User: The target is the bacterial CRISPR-associated protein Csx16: MTRWFVTRHPGALEWARRRAILIDRRVAHLDAQDICAGDIVMGTLPFDLAAEICRRGAKFYSLVLTTDESQRGMPLSADDLEAAQARLQRYSINAMEDDDDL

The starting minibinder is: MKIIASVLYSRKTGRFRRVKRGRKEKADAAIEEAKQLVRQNLDEFPESGKVDRVRIEVFDDEDQ

The predicted pose of the binder on its target:
């Protein structure tokens, strides 16, 4: 089991370090072919990649803000993330090719 | 860990459909969080439009 942290932002990495989150691999860009079933993937991913790692049996945790704060793609410092009560929330992402459910 | 809410998003229509698994404010809050995840994802990854439809299932963060 490998714990991946996917981010391009040093603030998110520092935030994770402050919270003593265990990280085996830190990458700016995740290659889904490196993911094994039972792996943990944390951070922010485009939905197609998130769906693919979930299909491969990984657990996906997105970095989300608990406090409803506005952000516009601006990088947040670790202090900003703490103030916004940032947390890792688990989601399962499934790509749909059939529109029976929509 | 249990799934407390499910949201379906269509990029073609821009619409959400929800399927509640639990009841009460936990499920409603989880649905709103999933919608925010979609908004954040579209802003940060414009190329994510390659996935036309996505189902997002939210897990309960039991006393952590």
């Amino acid at each position: 089991m490998t714990r991946w942290f996917v981010t391009r932002h040093p603030g998110a990495l520092e935030w994770a370090r402050r919270r003593a989150i265990l990280i085996d691999r830190r990458v700016a860009h995740l290659d889904a072919q490196d993911i094994c079933a039972g792996d943990i993937v944390m951070g922010t991913l485009p939905f197609d990649l998130a769906a693919e790692i979930c299909r491969r049996g990984a657990k996906f945790y997105s970095l989300v803000l608990t406090t409803d704060e506005s952000q516009r793609g601006m990088p947040l410092s670790a202090d900003d993330l703490e103030a916004a009560q940032a947390r890792l929330q688990r989601y399962s992402i499934n790509a749909m090719e059939d529109d029976d459910d929509l | 860990m249990k799934i407390i809410a499910s949201v379906l998003y269509s990029r073609k229509t821009g619409r959400f459909r929800r399927v509640k698994r639990g009841r009460k404010e936990k499920a409603d809050a989880a649905i709103e969080e999933a919608k925010q995840l979609v908004r954040q994802n579209l802003d940060e990854f414009p190329e994510s439009g390659k996935v036309d439809r996505v189902r997002i299932e939210v897990f309960d963060d039991e006393d952590q």

Advisor: All structures and binding effects here are predicted by computation, not measured.

User: The first trial is F59L. The binder's Phe59, in strand 3, rests on target Arg90, Tyr91 and Ser92. Would the variant bind more weakly or more strongly?

Advisor: Probably neither; predicted binding is roughly equal. Leucine loses the Ser92 contact but keeps the backbone hydrogen bonds, suggesting the ring is dispensable. The starting sequence remains the working design.

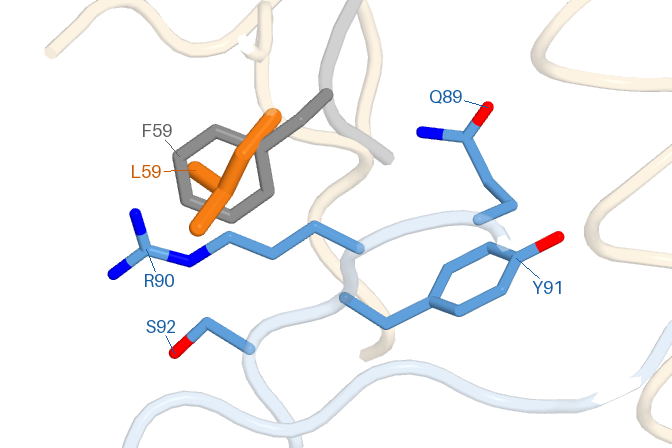
F59L beside target Gln89 to Ser92, with the old side chain gray, the new orange and target residues blue. Each close-up shows one of several predicted models, with close polar atoms joined by dashes; some don't hold up in repeat predictions, and the text doesn't count them.

User: Leu8, in binder strand 1, touches target Leu102. How does L8F affect affinity?

Advisor: No discernible effect is predicted. Phenylalanine only grazes target Met96, so its bulk seems to add little. Leu8 stays.

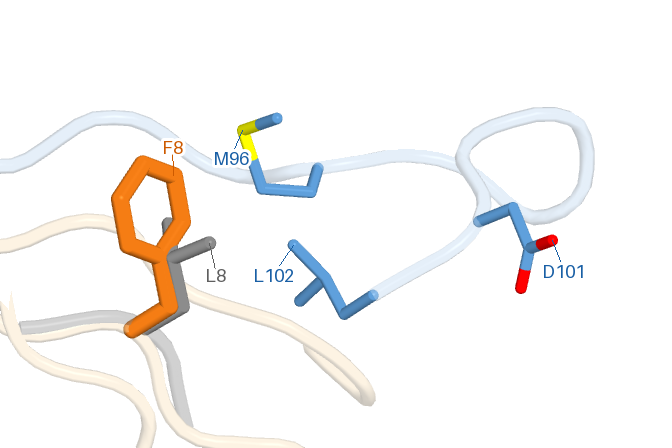
L8F near target Met96, Asp101 and Leu102.

User: Gln40, in binder helix 1, brushes target Leu63. What's the outcome of Q40R?

Advisor: A predicted improvement, which the working design adopts. Arginine hydrogen-bonds to the backbone of target Leu63, plausibly thanks to its longer reach.

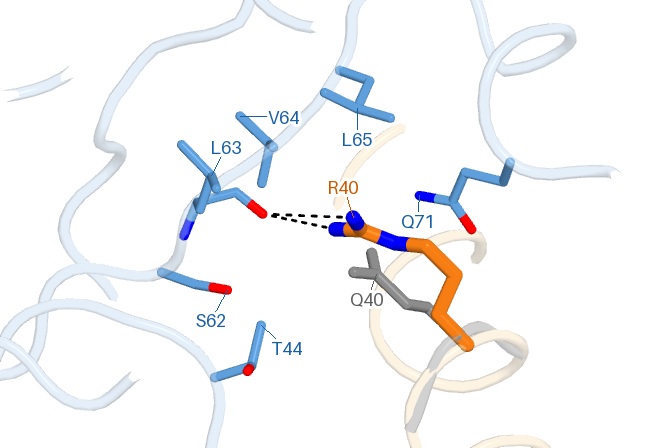
Q40R near target Ser62, Leu63 and Val64.

User: Next is L8I+N41D+I56T+F59H. Binder Asn41 hydrogen-bonds to the backbone of target Leu45 and Phe47, and binder Ile56 lies against Phe47. Is association less stable?

Advisor: Yes, in the model, so these are dropped. Asp41 loses the Leu45 bond and Thr56 the Phe47 contact. Added polarity beside that hydrophobic ring may be responsible, though no swap is isolated.

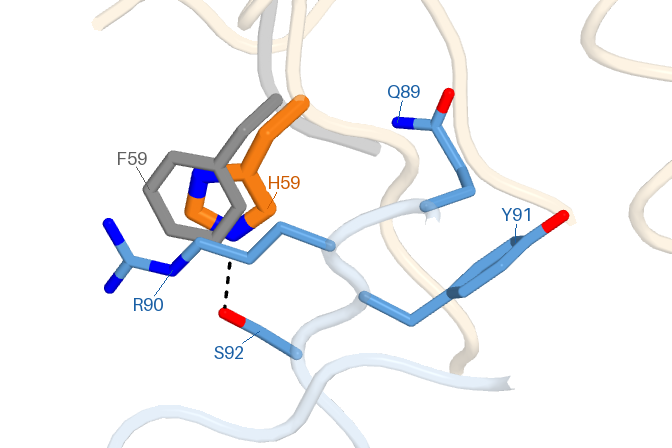
F59H beside target Gln89 to Ser92.

User: L8I+D52Y+F59L revisits two positions and adds binder loop residue Asp52, which has no lasting contact. Weaker or stronger?

Advisor: Predicted binding is roughly equal, and the working design stands. Tyr52 finds no partner, Ile8 keeps target Met96, and Leu59 again preserves the backbone pairing.

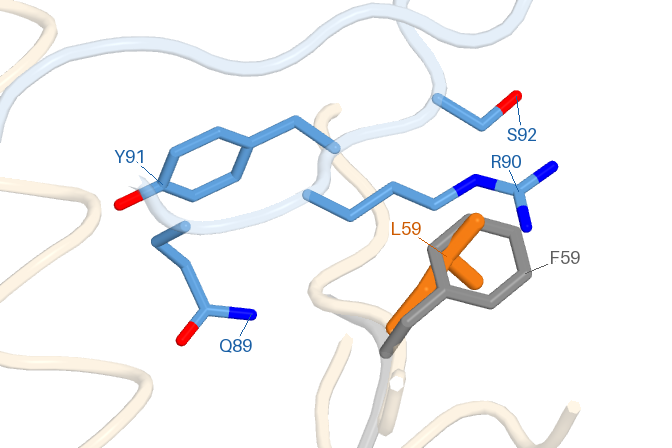
F59L with target Arg90, Tyr91 and Ser92.

User: Evaluate V38Y+R40Y+F45L+R55N. Binder Val38 touches target Phe47, and binder Phe45 covers the target loop from Thr44 to Pro46.

Advisor: Computed affinity falls sharply, so none is kept. Tyr40 loses arginine's backbone bond, the new leucine reaches only Pro46, and binder Asn41 lets go of Phe47. Bulky tyrosines may displace the helix, but the causes cannot be separated.

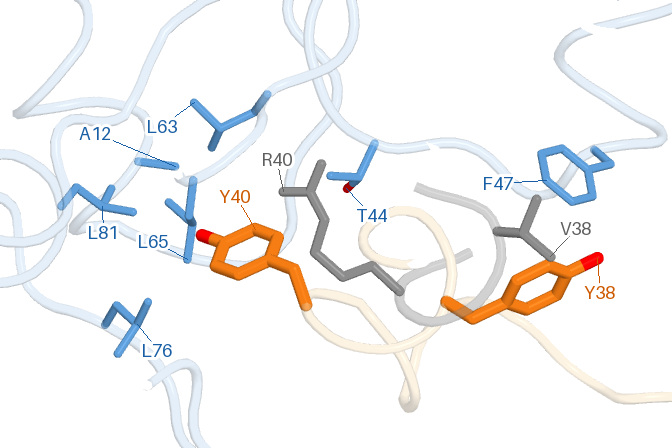
R40Y and V38Y near target Thr44, Phe47 and Leu63, with the old binder overlaid on the new pose.

User: Binder Glu57 pairs backbones with target Ser92. What comes of E57Q?

Advisor: No meaningful shift is predicted, and Glu57 stays. The pairing persists, so the charge appears unimportant.

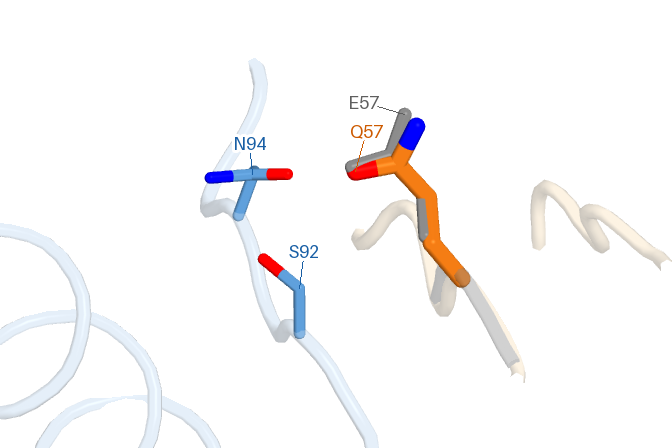
E57Q beside target Ser92 and Asn94.

User: Binder Gln36 and Glu44 only skim the target, while Arg55 pairs with target Asn94 and leans on Met96. Does Q36E+R40Q+E44L+R55E destabilize association?

Advisor: No, modelled stability is about the same, and nothing carries forward. Gln40 loses the bond to target Leu63, while Glu55 adds one to Asn94, possibly compensating.

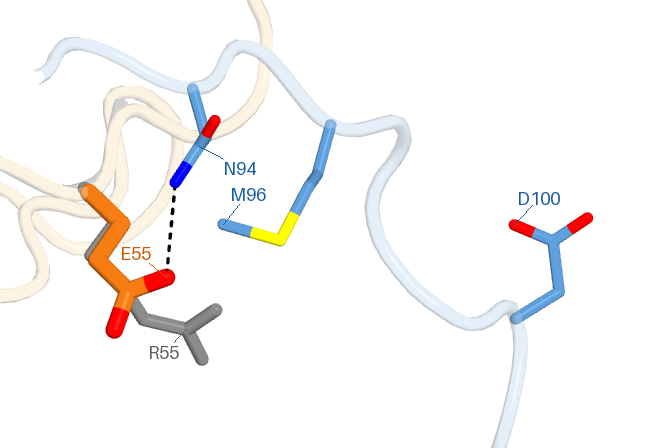
R55E near target Asn94, Met96 and Asp100.

User: R40Q+N41Q+R55L changes three binder residues that bond to the target's backbone. Would binding be weaker or stronger?

Advisor: Weaker, the prediction says, so the working design stands. Gln41 and Leu55 keep those bonds, but Gln40 does not, and binder Ile56 leaves target Phe47. The longer Gln41 might disturb that packing.

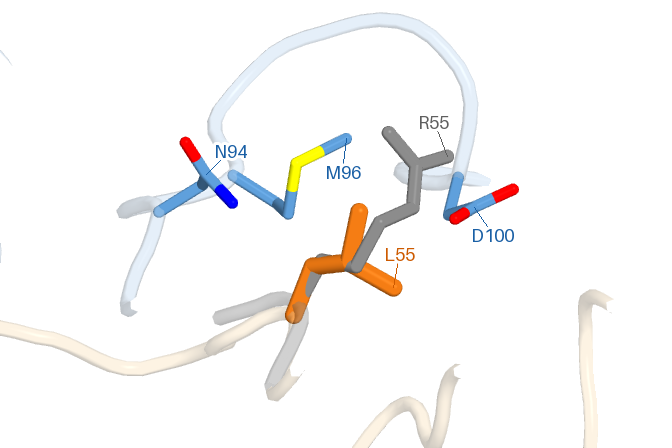
R55L near target Asn94, Met96 and Asp100.

User: Evaluate I4L+D43R+E62Q+D63L, in the binder's strand 1, helix and tail. None of the old residues holds a steady contact.

Advisor: Predicted affinity increases, and all four join the working design. Binder Leu63 nestles against target Met42, Tyr61 and Leu88, pairing backbones with Leu88, while binder Gln62 hydrogen-bonds to target Gln89. A less acidic tail probably settles onto this hydrophobic patch, though no single swap can be credited.

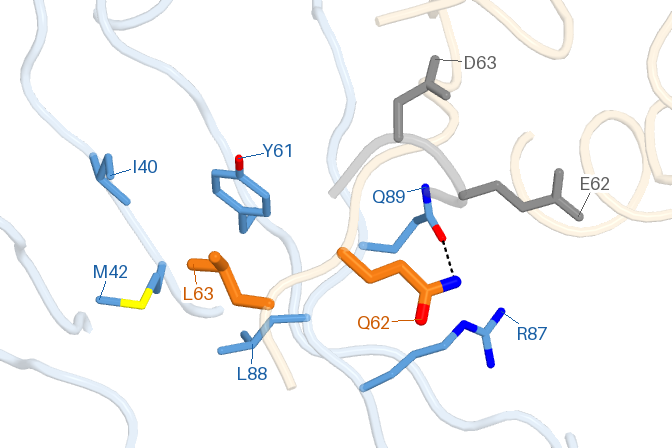
D63L and E62Q near target Met42, Tyr61, Leu88 and Gln89, with the old binder overlaid on the new pose.

User: Binder Leu37 sits against target Phe47 and Tyr91. What's the outcome of L37V+F45I+L63W, which also alters the loop and tail contacts?

Advisor: A large predicted reduction, so it is discarded. Binder Val37 and Ile56 both lose Phe47, although Trp63 touches more of the target. Looser packing around Phe47 is a plausible cause.

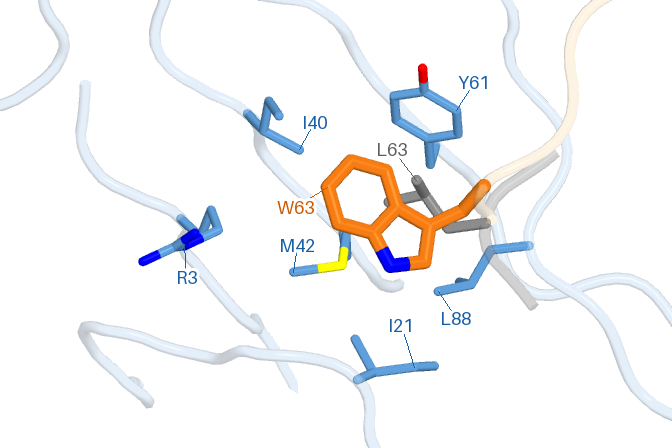
L63W among target Ile21, Ile40, Met42, Tyr61 and Leu88.

User: The binder's helical Gln36 now has no steady partner. Does Q36R make association less stable?

Advisor: No, expected stability is similar. Arginine finds no partner either, and Gln36 stays.

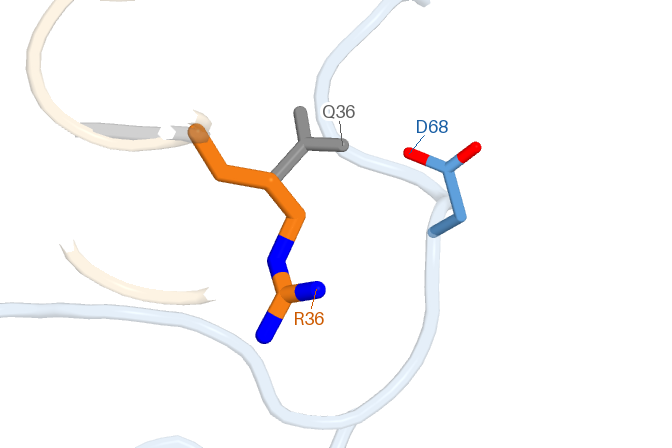
Q36R with target Asp68.

User: L37R+V38L+N41E+R53Q changes three helix residues touching target Phe47, plus binder Arg53, which forms a salt bridge with target Asp99. Weaker or stronger?

Advisor: Much weaker, by prediction, so none is kept. Arg37 abandons target Phe47 and Tyr91, Glu41 loses the bond to target Leu45, and the salt bridge goes. Charges probably suit the Phe47 patch poorly.

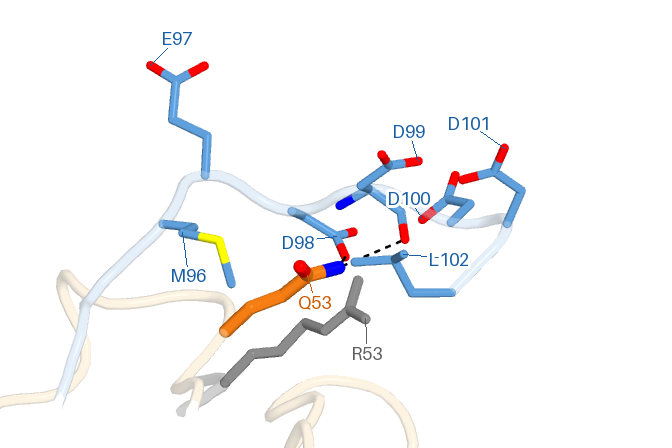
R53Q beside target Met96 to Leu102.

User: Evaluate L8I+R18Y+E33S+L37K. Binder Leu8 and Arg18 make only glancing contacts, Glu33 forms a salt bridge with target Arg87, and binder Leu37 meets the Phe47 patch.

Advisor: Computed affinity decreases, and the set is dropped. Ser33 trades the salt bridge for hydrogen bonding to target Tyr91. Lys37 keeps the packing but takes over binder Arg40's bonds to target Ser62 and Leu63. Either exchange could be costly.

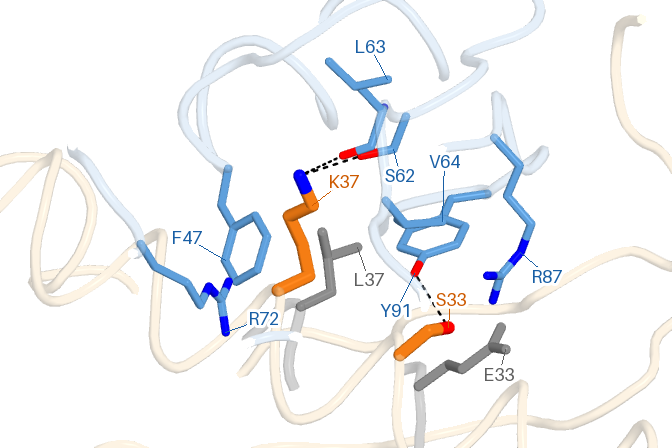
L37K and E33S near target Phe47, Ser62, Arg87 and Tyr91.

User: What's the outcome of F45Y+R55Y+Q62D? The old residues' partners include target Thr44, Asn94 and Gln89, respectively.

Advisor: A predicted reduction, leaving the working design unchanged. Tyr55 keeps its pairing, but Tyr45 loses Thr44 and Asp62 loses the Gln89 bond, perhaps loosening the loop and tail.

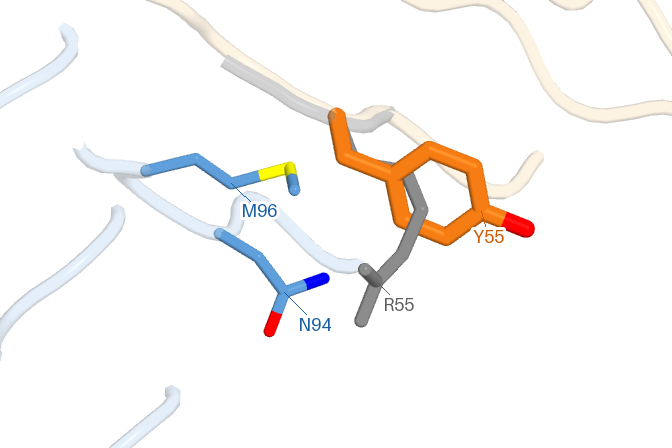
R55Y beside target Asn94 and Met96.

User: Binder Asp61 bonds to target Tyr61 and forms a salt bridge with Arg90. Does changing it within R55Q+D61I+L63I destabilize association?

Advisor: No, modelled stability is about equal, and the swaps are not kept. Ile61 loses those polar links but retains packing and backbone bonds, while Ile63 covers the hydrophobic patch, which apparently suffices.

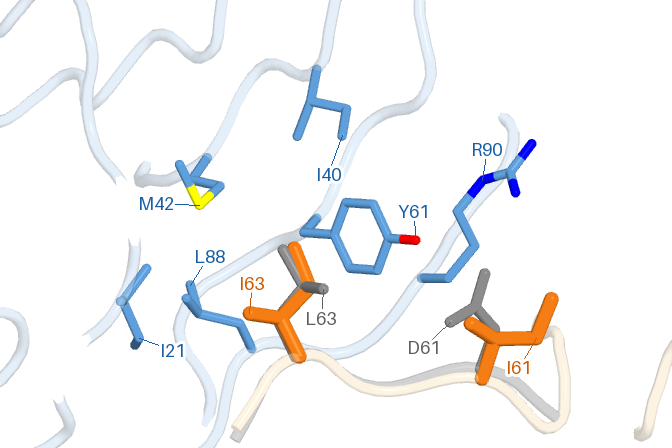
D61I and L63I near target Met42, Tyr61, Leu88 and Arg90.

User: In binder strand 2, Arg18 grazes target Asp101 and Val19 has no steady contact, while binder Arg55 lies on target Asn94 and Met96. Is R18E+V19T+R55L weaker or stronger?

Advisor: Stronger, by prediction, so it becomes the working design. Leu55 keeps the Asn94 backbone pairing and Met96 packing, while Glu18 and Thr19 make no lasting contact. The contacts do not explain the gain, and R55L also appears in an earlier losing set.

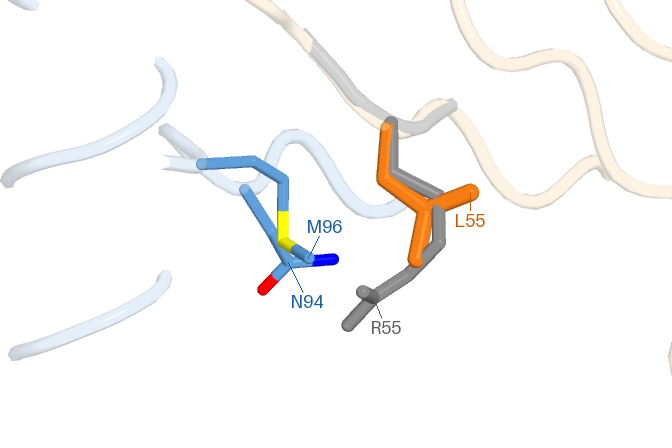
R55L beside target Asn94 and Met96.

User: Which design is best overall, and what does this target want?

Advisor: The best carries I4L+R18E+V19T+Q40R+D43R+R55L+E62Q+D63L and is predicted to bind far better than the start, with a confidently modelled interface: MKILASVLYSRKTGRFRETKRGRKEKADAAIEEAKQLVRRNLREFPESGKVDRVLIEVFDDQLQ

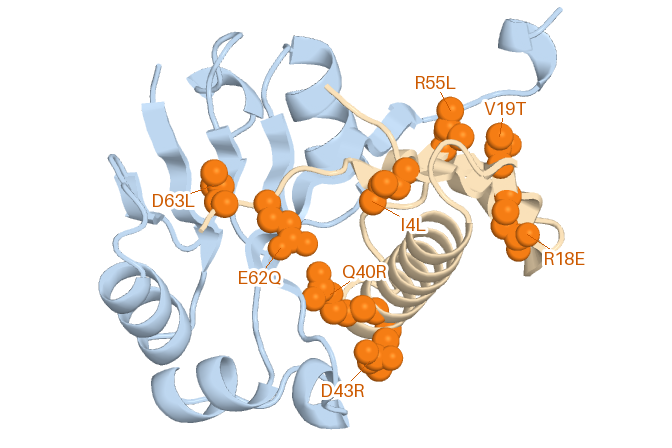
The final complex, with the target pale blue, the binder pale orange and changed side chains as orange spheres.

The predictions favor hydrophobic binder residues around target Phe47 and Tyr91, namely Leu37, Val38, Val54, Ile56 and Val58, with Phe45 covering the neighboring target loop. Along the binder's helix, they favor Arg40 and Asn41 as partners for the target's backbone, and Glu33 opposite target Arg87.

Binder strand 3 pairs through its backbone and tolerates several side chains at 55, 57 and 59. In the tail, the favored pattern is a neutral hydrogen-bonding residue at 62 and leucine or isoleucine at 63, facing target Met42, Tyr61 and Leu88.

The predictions disfavor shrinking or charging binder position 37 and replacing Val38, Asn41 or Phe45, though all of that evidence comes from combined swaps.